# Side-chain replacements in a minibinder against a bacterial DUF4304 domain-containing protein

Target sequence: MERAKGECCDEPNFVCKQVSAMMEKTTFKKAIGGVLKAARFANNGQSWFLDGDDSIVVLNLQKSDFDDKYYVNLGIWLKSLGAVAFPAENKCHIQVRLTSLFPGDAEMIEGACSGNASDEDLRTFVEFLRVKVAPFCADCVHTGALWSKIEGGEFKKALIMKIAKDCLDPSHKS

Starting binder, 64 residues: MTKEEAEIIIEKVKEYKKQGYNLGVNEDRNMVYIIDKEDEVISEPYYFSKKLYEEVLEKLKELQ

Folding the sequences together gives this model.
């Protein structure tokens, strides 16, 4: 989907707000992409995919329709429930917003994802992605670790389909 | 999302309600989903455009 992103610089009497917004978006996505690539995620569009043994973990960047900010969404696609190379986050069997997954970090996440984020805000968020989020995602590609996190309440704010719980819960084999 | 697409989803949700299922809602993501009597999510989430979401939710909640 294309936006008219250069128009503010083509007219003699306008303000180049479009150029500024493009620079901020590019810097933000580039910073996220760098750390996620280092953590073995593959990028496709506005999403990054960690393709593991039992599941694909999806981090999705969603731009707000009305505010100059982003949301980061996490999805988990269980491979036993279907073969998909690049599942859309909003079609995953488990779905949660990053701020809901890490509520103690929500203010920092929201600050880094706003149009007013400083370079320091972005650096802090990138480090959070590297230290907390990427290892969390790496655990989630394994059925046992994922179920342990669900039982431990780490996904209490998530949408979890019953079919996913049935698939993951070892007691459902009875 | 078109109004026709939203109406198809509304009719599907109405059918679940007739069967005794309940409605789950996430306003942050403009989505609804179907839960059973044990609060388990049995459907995929149905996402609506922000423009249509409040109208859809009002229509669905009237089905108490």
């Amino acid at each position: 989907m294309e936006r008219a992103k250069g128009e503010c610089c083509d007219e003699p009497n306008f303000v180049c707000k479009q150029v500024s917004a493009m620079m901020e978006k590019t810097t933000f996505k580039k910073a996220i992409g760098g750390v996620l690539k280092a953590a073995r995620f593959a990028n496709n569009g506005q999403s990054w995919f960690l393709d593991g043994d039992d599941s694909i973990v999806v981090l999705n960047l969603q731009k707000s329709d009305f505010d100059d900010k982003y949301y980061v969404n996490l999805g988990i696609w269980l491979k036993s429930l279907g073969a998909v190379a690049f599942p859309a986050e909003n079609k995953c069997h488990i779905q949660v917003r990053l701020t809901s997954l890490f509520p103690g970090d929500a203010e920092m996440i929201e600050g880094a994802c706003s149009g007013n984020a400083s370079d320091e805000d972005l650096r802090t968020f990138v480090e959070f992605l590297r230290v907390k989020v990427a290892p969390f995602c790496a655990d989630c590609v394994h059925t046992g670790a994922l179920w342990s996190k669900i039982e431990g309440g780490e996904f209490k704010k998530a949408l979890i389909m019953k079919i996913a719980k049935d698939c993951l819960d070892p007691s459902h084999k009875s | 999302m078109t109004k026709e697409e939203a109406e198809i989803i509304i009719e599907k949700v109405k059918e679940y309600k007739k069967q005794g299922y309940n409605l789950g809602v996430n306003e942050d993501r403009n989505m609804v989903y179907i839960i059973d009597k044990e609060d388990e999510v049995i459907s995929e989430p149905y996402y609506f455009s922000k423009k249509l979401y409040e109208e859809v939710l009002e229509k669905l909640k009237e089905l108490q």

The site spans three regions of the target: a loop carrying Asp65 and Phe66, a polar patch that includes Asn73, Glu89, Asn90, Lys91, Gln95 and Arg97, and a stretch from Leu159 to Lys165 that mixes hydrophobic side chains with lysines.

At the start, binder Lys50 rests on target Phe66, and binder Arg29 and Tyr47 reach the polar patch. Binder Met31, Tyr33 and Pro45 gather around target Leu159, while binder Glu40 and Val41 lie along target Lys162.

All structures and binding effects here come from computation, not from experiment. Each mutant is made from, and compared with, the best design so far, called the template.

## 1. Lys50Glu

Lys50Glu is predicted to bind far worse. The lysine lies against target Phe66, whereas the mutant cannot be placed reliably on the target. One plausible cause is repulsion between the new glutamate and target Asp65.

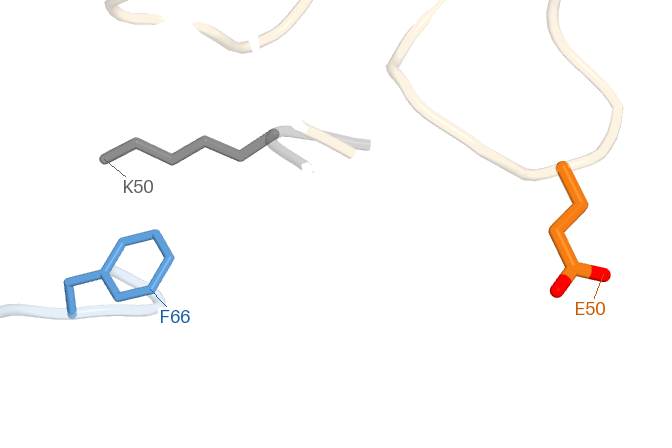
Lys50Glu, laid onto the template's pose, with the old side chain in gray, the new one in orange and target Phe66 in blue. Only one of the repeated predictions is pictured each time, with dashes for its possible hydrogen bonds; the description keeps to bonds found in a majority of the models.

## 2. Val13Ile

Val13Ile leaves predicted affinity about the same, so the template stays. Neither side chain at this position in the binder's first helix keeps a contact with the target. Binder Val41 picks up a contact with target Leu159, without evident benefit.

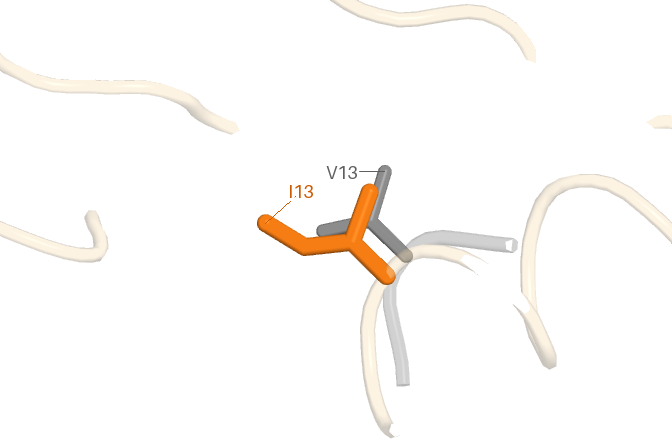
Val13Ile, with no target residue near enough to draw.

## 3. Ser43Lys and Lys50Pro

The predicted effect of Ser43Lys with Lys50Pro is negative. In the template, these loop residues graze target Met161 and rest on target Phe66, respectively; the mutant has no dependable binding mode. Proline removes a positive charge and restricts the backbone, which could matter, but the two replacements are not separated here.

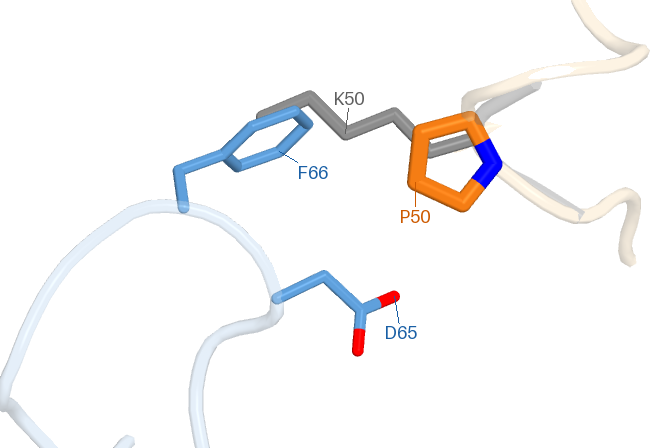
Lys50Pro beside target Asp65 and Phe66.

## 4. Asn30Leu and Ser49His

With Asn30Leu and Ser49His, predicted affinity rises, and this mutant becomes the template. Neither original residue holds a steady contact. Now Leu30, on the binder's second strand, packs against target Phe66, and binder His49, in a loop, touches and hydrogen-bonds to target Asp65. Leucine suits an aromatic ring and histidine reaches farther than serine, so either could account for the gain.

Elsewhere, binder Lys3 meets target Phe66, binder Asp28 gains a backbone hydrogen bond with target Arg97, and binder Ile42 touches target Lys162. Binder Lys50 leaves target Phe66, and binder Val41 leaves target Met161.

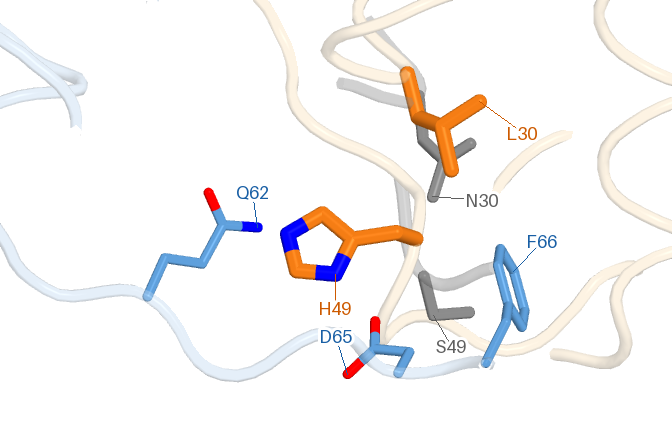
Ser49His and Asn30Leu with target Gln62, Asp65 and Phe66.

## 5. Arg29Val and Glu40Leu

Arg29Val with Glu40Leu is expected to hurt badly. Binder Arg29 lies against target Asn73 and Arg97 and forms a salt bridge with target Glu89. Binder Glu40 leans on target Lys162 and pairs with target Lys165. The mutant's placement is uncertain, perhaps because losing these salt bridges outweighs any relief of repulsion between the arginines.

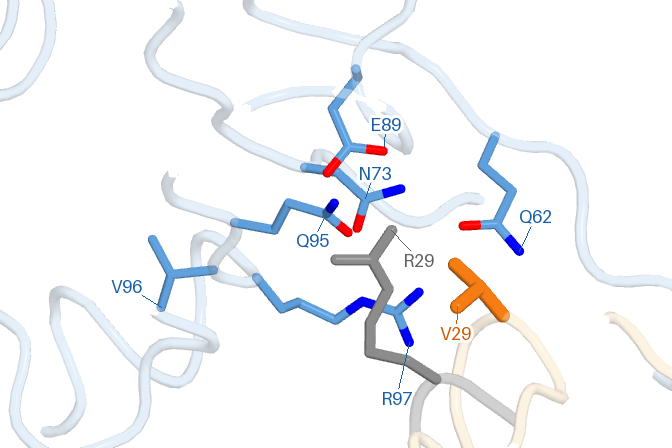
Arg29Val among target residues including Asn73, Glu89 and Arg97.

## 6. Lys3Glu

Lys3Glu is inferior by the score. The lysine, in the first helix, touches target Phe66, but the glutamate finds no lasting partner. Binder His49 loses its hold on target Asp65, and binder Lys50 loses a salt bridge to the same residue, although binder Val41 regains target Met161. As in mutant 1, added negative charge seems unwelcome near this target loop.

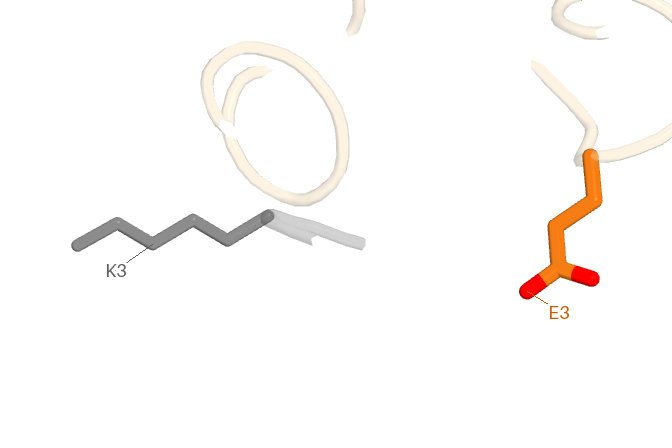
Lys3Glu, with the old binder laid onto the new pose and no target residue close enough to draw.

## 7. Ser43Lys and Gln64Ile

The mutant carrying Ser43Lys and Gln64Ile is predicted to bind better, and both replacements are kept. Their own contacts do not explain why: binder Lys43 only brushes target Met161, as the serine did, and the binder's last residue has no steady contact before or after.

Elsewhere, binder Glu44 settles against target Lys91 and binder Lys50 gains a backbone hydrogen bond with target Asp65, while binder Tyr33 leaves target Leu159. The result suggests that proline was the liability in mutant 3, though the template differs.

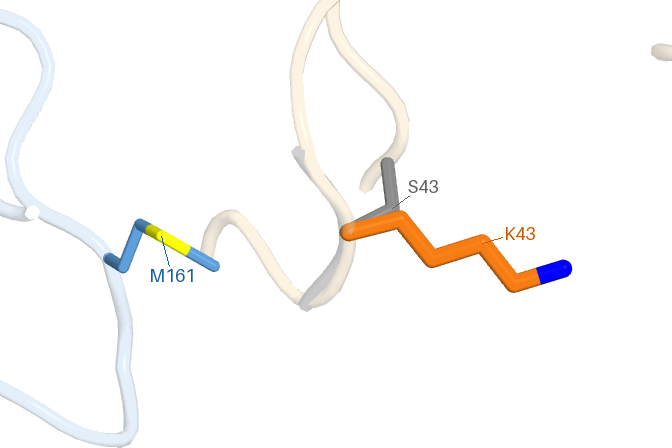
Ser43Lys next to target Met161.

## 8. Leu30Gly and His49Ser

Predicted affinity falls sharply with Leu30Gly and His49Ser. The replacements remove the side chains that cover target Phe66 and hydrogen-bond to target Asp65, and no convincing complex emerges. This supports the value of the pair introduced in mutant 4, without showing which matters more.

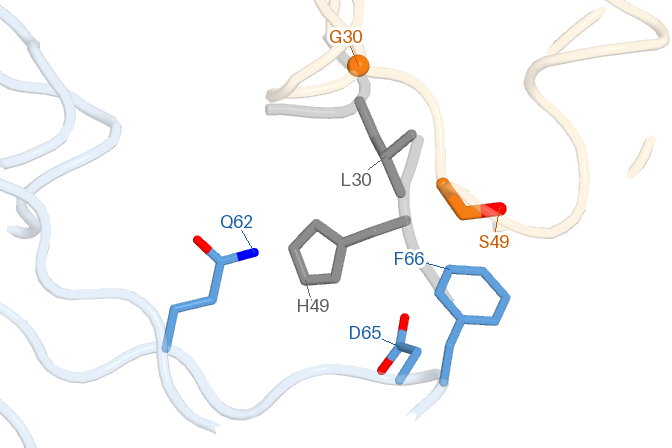
His49Ser and Leu30Gly with target Gln62, Asp65 and Phe66.

## 9. Ile42Lys and Glu44Gln

Ile42Lys with Glu44Gln has a strongly negative predicted effect. Binder Lys42 presses against target Lys162, which the isoleucine only skims. Binder Gln44 still touches target Lys91, hydrogen-bonds to its backbone and reaches target Met161, but the glutamate's salt bridge to that lysine is gone. Charge probably outweighs the extra packing, since this binder loop becomes more positive while facing target lysines.

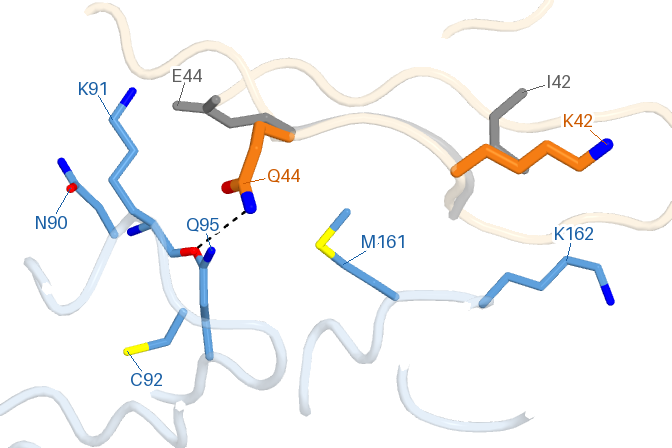
Glu44Gln and Ile42Lys with target residues including Lys91, Met161 and Lys162.

## 10. Ile34Val

Ile34Val is superior by the score and joins the template. Neither residue at this second-strand position is in steady contact with the target. Its binder neighbor Tyr33 returns to target Leu159, while binder Lys50 gives up its packing and backbone hydrogen bond with target Asp65. The smaller side chain may act indirectly, by letting the strand settle differently.

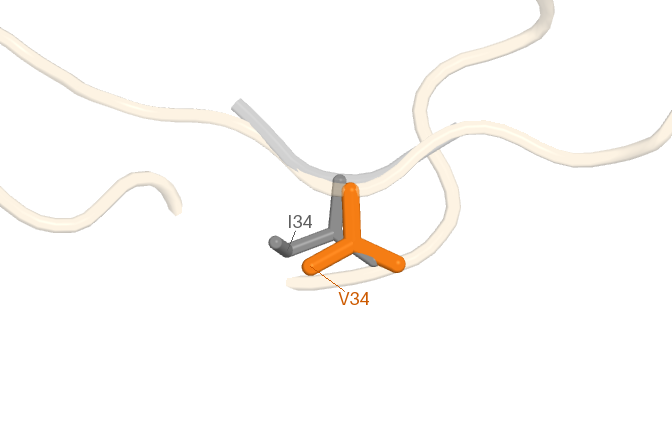
Ile34Val, with no target residue within drawing range.

## 11. Asp28Thr and Met31Phe

Asp28Thr with Met31Phe is predicted to bind much worse. Binder Asp28 holds target Arg97 through packing, a salt bridge and a backbone hydrogen bond, and binder Met31 lies on target Leu159. The mutant has no well-defined position on the target. Threonine's lack of charge or phenylalanine's rigid bulk could be responsible.

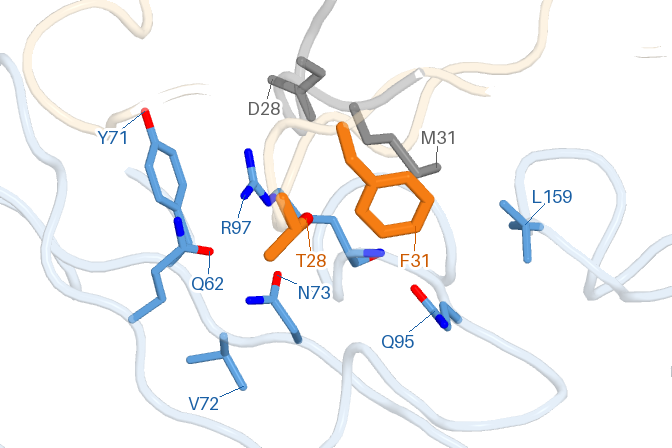
Asp28Thr and Met31Phe, laid onto the template's pose, with target residues including Arg97 and Leu159.

## 12. Leu30Gly and Lys43Gln

Leu30Gly with Lys43Gln is expected to hurt greatly. Binder Leu30 covers target Phe66, while binder Lys43 hardly reaches target Met161. Both mutants with glycine at binder position 30 lack a reliable binding mode, which points to lost packing or a loosened strand, although neither tests glycine alone.

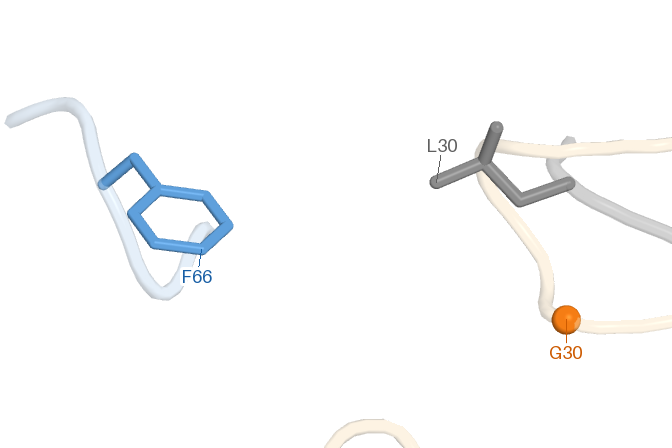
Leu30Gly beside target Phe66.

## 13. Thr2Tyr and Ala6Tyr

With Thr2Tyr and Ala6Tyr, predicted affinity falls steeply. Both original residues, near the binder's N-terminus, just graze target Phe66. Binder Tyr2 makes no steady contact, while binder Tyr6 packs against target Phe66 and hydrogen-bonds to target Asp65, which binder Lys50 now touches too. However, binder Leu30 loses the phenylalanine, so the new ring may displace a more useful contact.

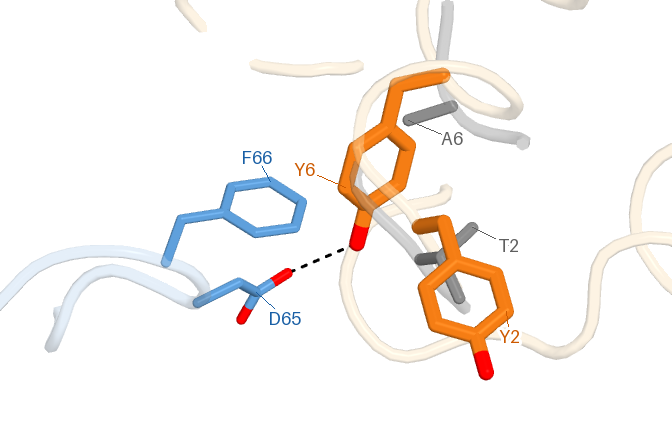
Ala6Tyr and Thr2Tyr with target Asp65 and Phe66.

## 14. Glu44Trp and Tyr47Ser

Glu44Trp with Tyr47Ser is far inferior by the score. Binder Glu44 forms a salt bridge with target Lys91, and binder Tyr47 lies on target Asn90 and hydrogen-bonds to target Gln95. The mutant's contacts are unresolved, but tryptophan cannot supply the charge and serine is probably too short to stand in for tyrosine.

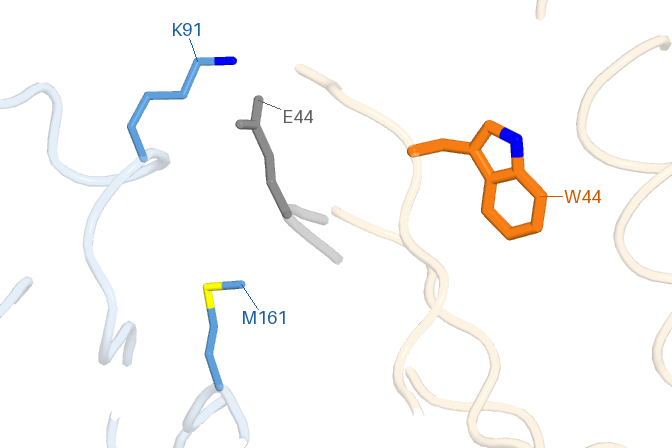
Glu44Trp, laid onto the template's pose, with target Lys91 and Met161.

## 15. Ala6Phe and Val41Glu

The predicted effect of Ala6Phe with Val41Glu is strongly negative. Binder Ala6 sits at the edge of target Phe66, and binder Val41 touches target Leu159 while pairing backbone to backbone with target Lys162. No trustworthy pose results. A ring at binder position 6 may again cause crowding, or glutamate may sit poorly against leucine despite the nearby lysines.

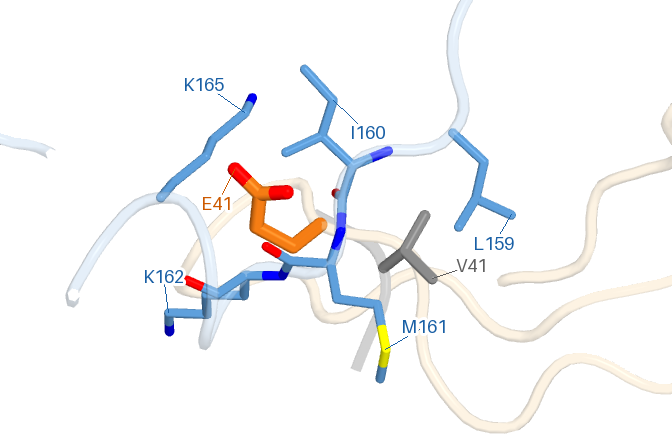
Val41Glu, laid onto the template's pose, with target residues including Leu159, Met161 and Lys162.

## 16. Tyr33Leu and Asp36Met

Tyr33Leu with Asp36Met is predicted to bind far worse. In the template, binder Tyr33 rests on target Leu159 and binder Asp36, in a loop, forms a salt bridge with target Lys162. The mutant cannot be positioned with confidence, and the loss of either the ring or the charge might explain it.

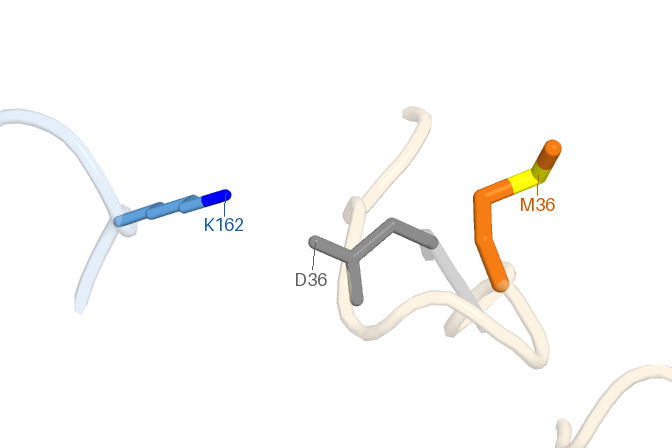
Asp36Met, laid onto the template's pose, beside target Lys162.

## 17. Arg29Tyr and Pro45Leu

Arg29Tyr with Pro45Leu is expected to hurt severely. The replacements remove the arginine that pairs with target Glu89 and the loop proline that lies on target Leu159, leaving the binding mode uncertain. Together with mutant 5, this suggests a role for binder Arg29, though it is never replaced alone.

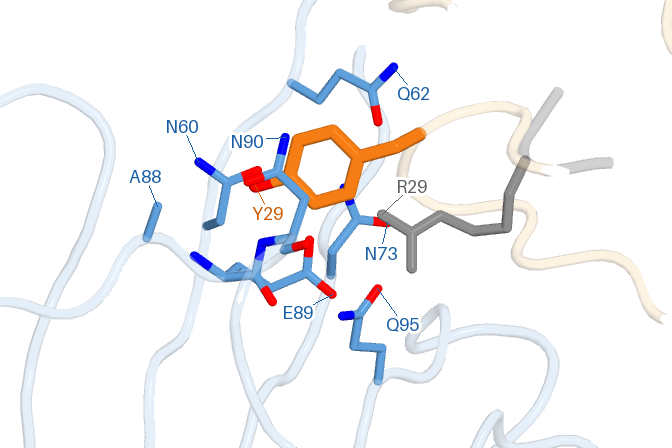
Arg29Tyr, laid onto the template's pose, with target residues including Asn73, Glu89 and Gln95.

## The final design and what the target favors

The best design is mutant 10, which carries Asn30Leu, Ile34Val, Ser43Lys, Ser49His and Gln64Ile. It is predicted to bind far better than the starting binder, and its interface is modelled with confidence.

Final sequence: MTKEEAEIIIEKVKEYKKQGYNLGVNEDRLMVYVIDKEDEVIKEPYYFHKKLYEEVLEKLKELI

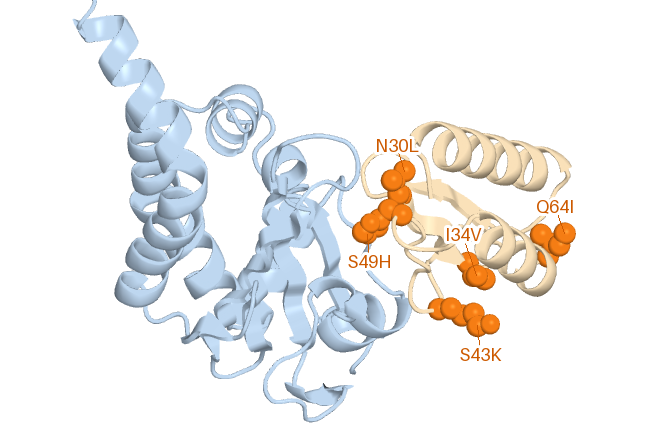
The whole final complex, with the target in pale blue, the binder in pale orange and the side chains that differ from the start as orange spheres.

At the target's Asp65 and Phe66 loop, the predictions favor a hydrophobic side chain on the ring and hydrogen-bonding or positive partners for the acid. Binder Leu30, joined by Lys3, covers the ring, while binder His49 and Lys50 engage the aspartate.

Across the polar patch, they favor complementary charges: binder Asp28 with target Arg97, binder Arg29 with target Glu89, and binder Glu44 with target Lys91. Binder Tyr47 adds an aromatic side chain that can hydrogen-bond to target Gln95.

Around target Leu159, they favor nonpolar packing from binder Met31, Tyr33, Val41 and Pro45, with the binder's acidic Asp36 and Glu40 facing target Lys162 and Lys165. Away from direct contact, valine is preferred to isoleucine at binder position 34.

The predictions disfavor glutamate at binder positions 3 and 50. Less certainly, because these replacements come in pairs, they also argue against glycine at binder position 30, large rings at binder position 6, and trading salt bridges for neutral side chains, even where new contacts appear.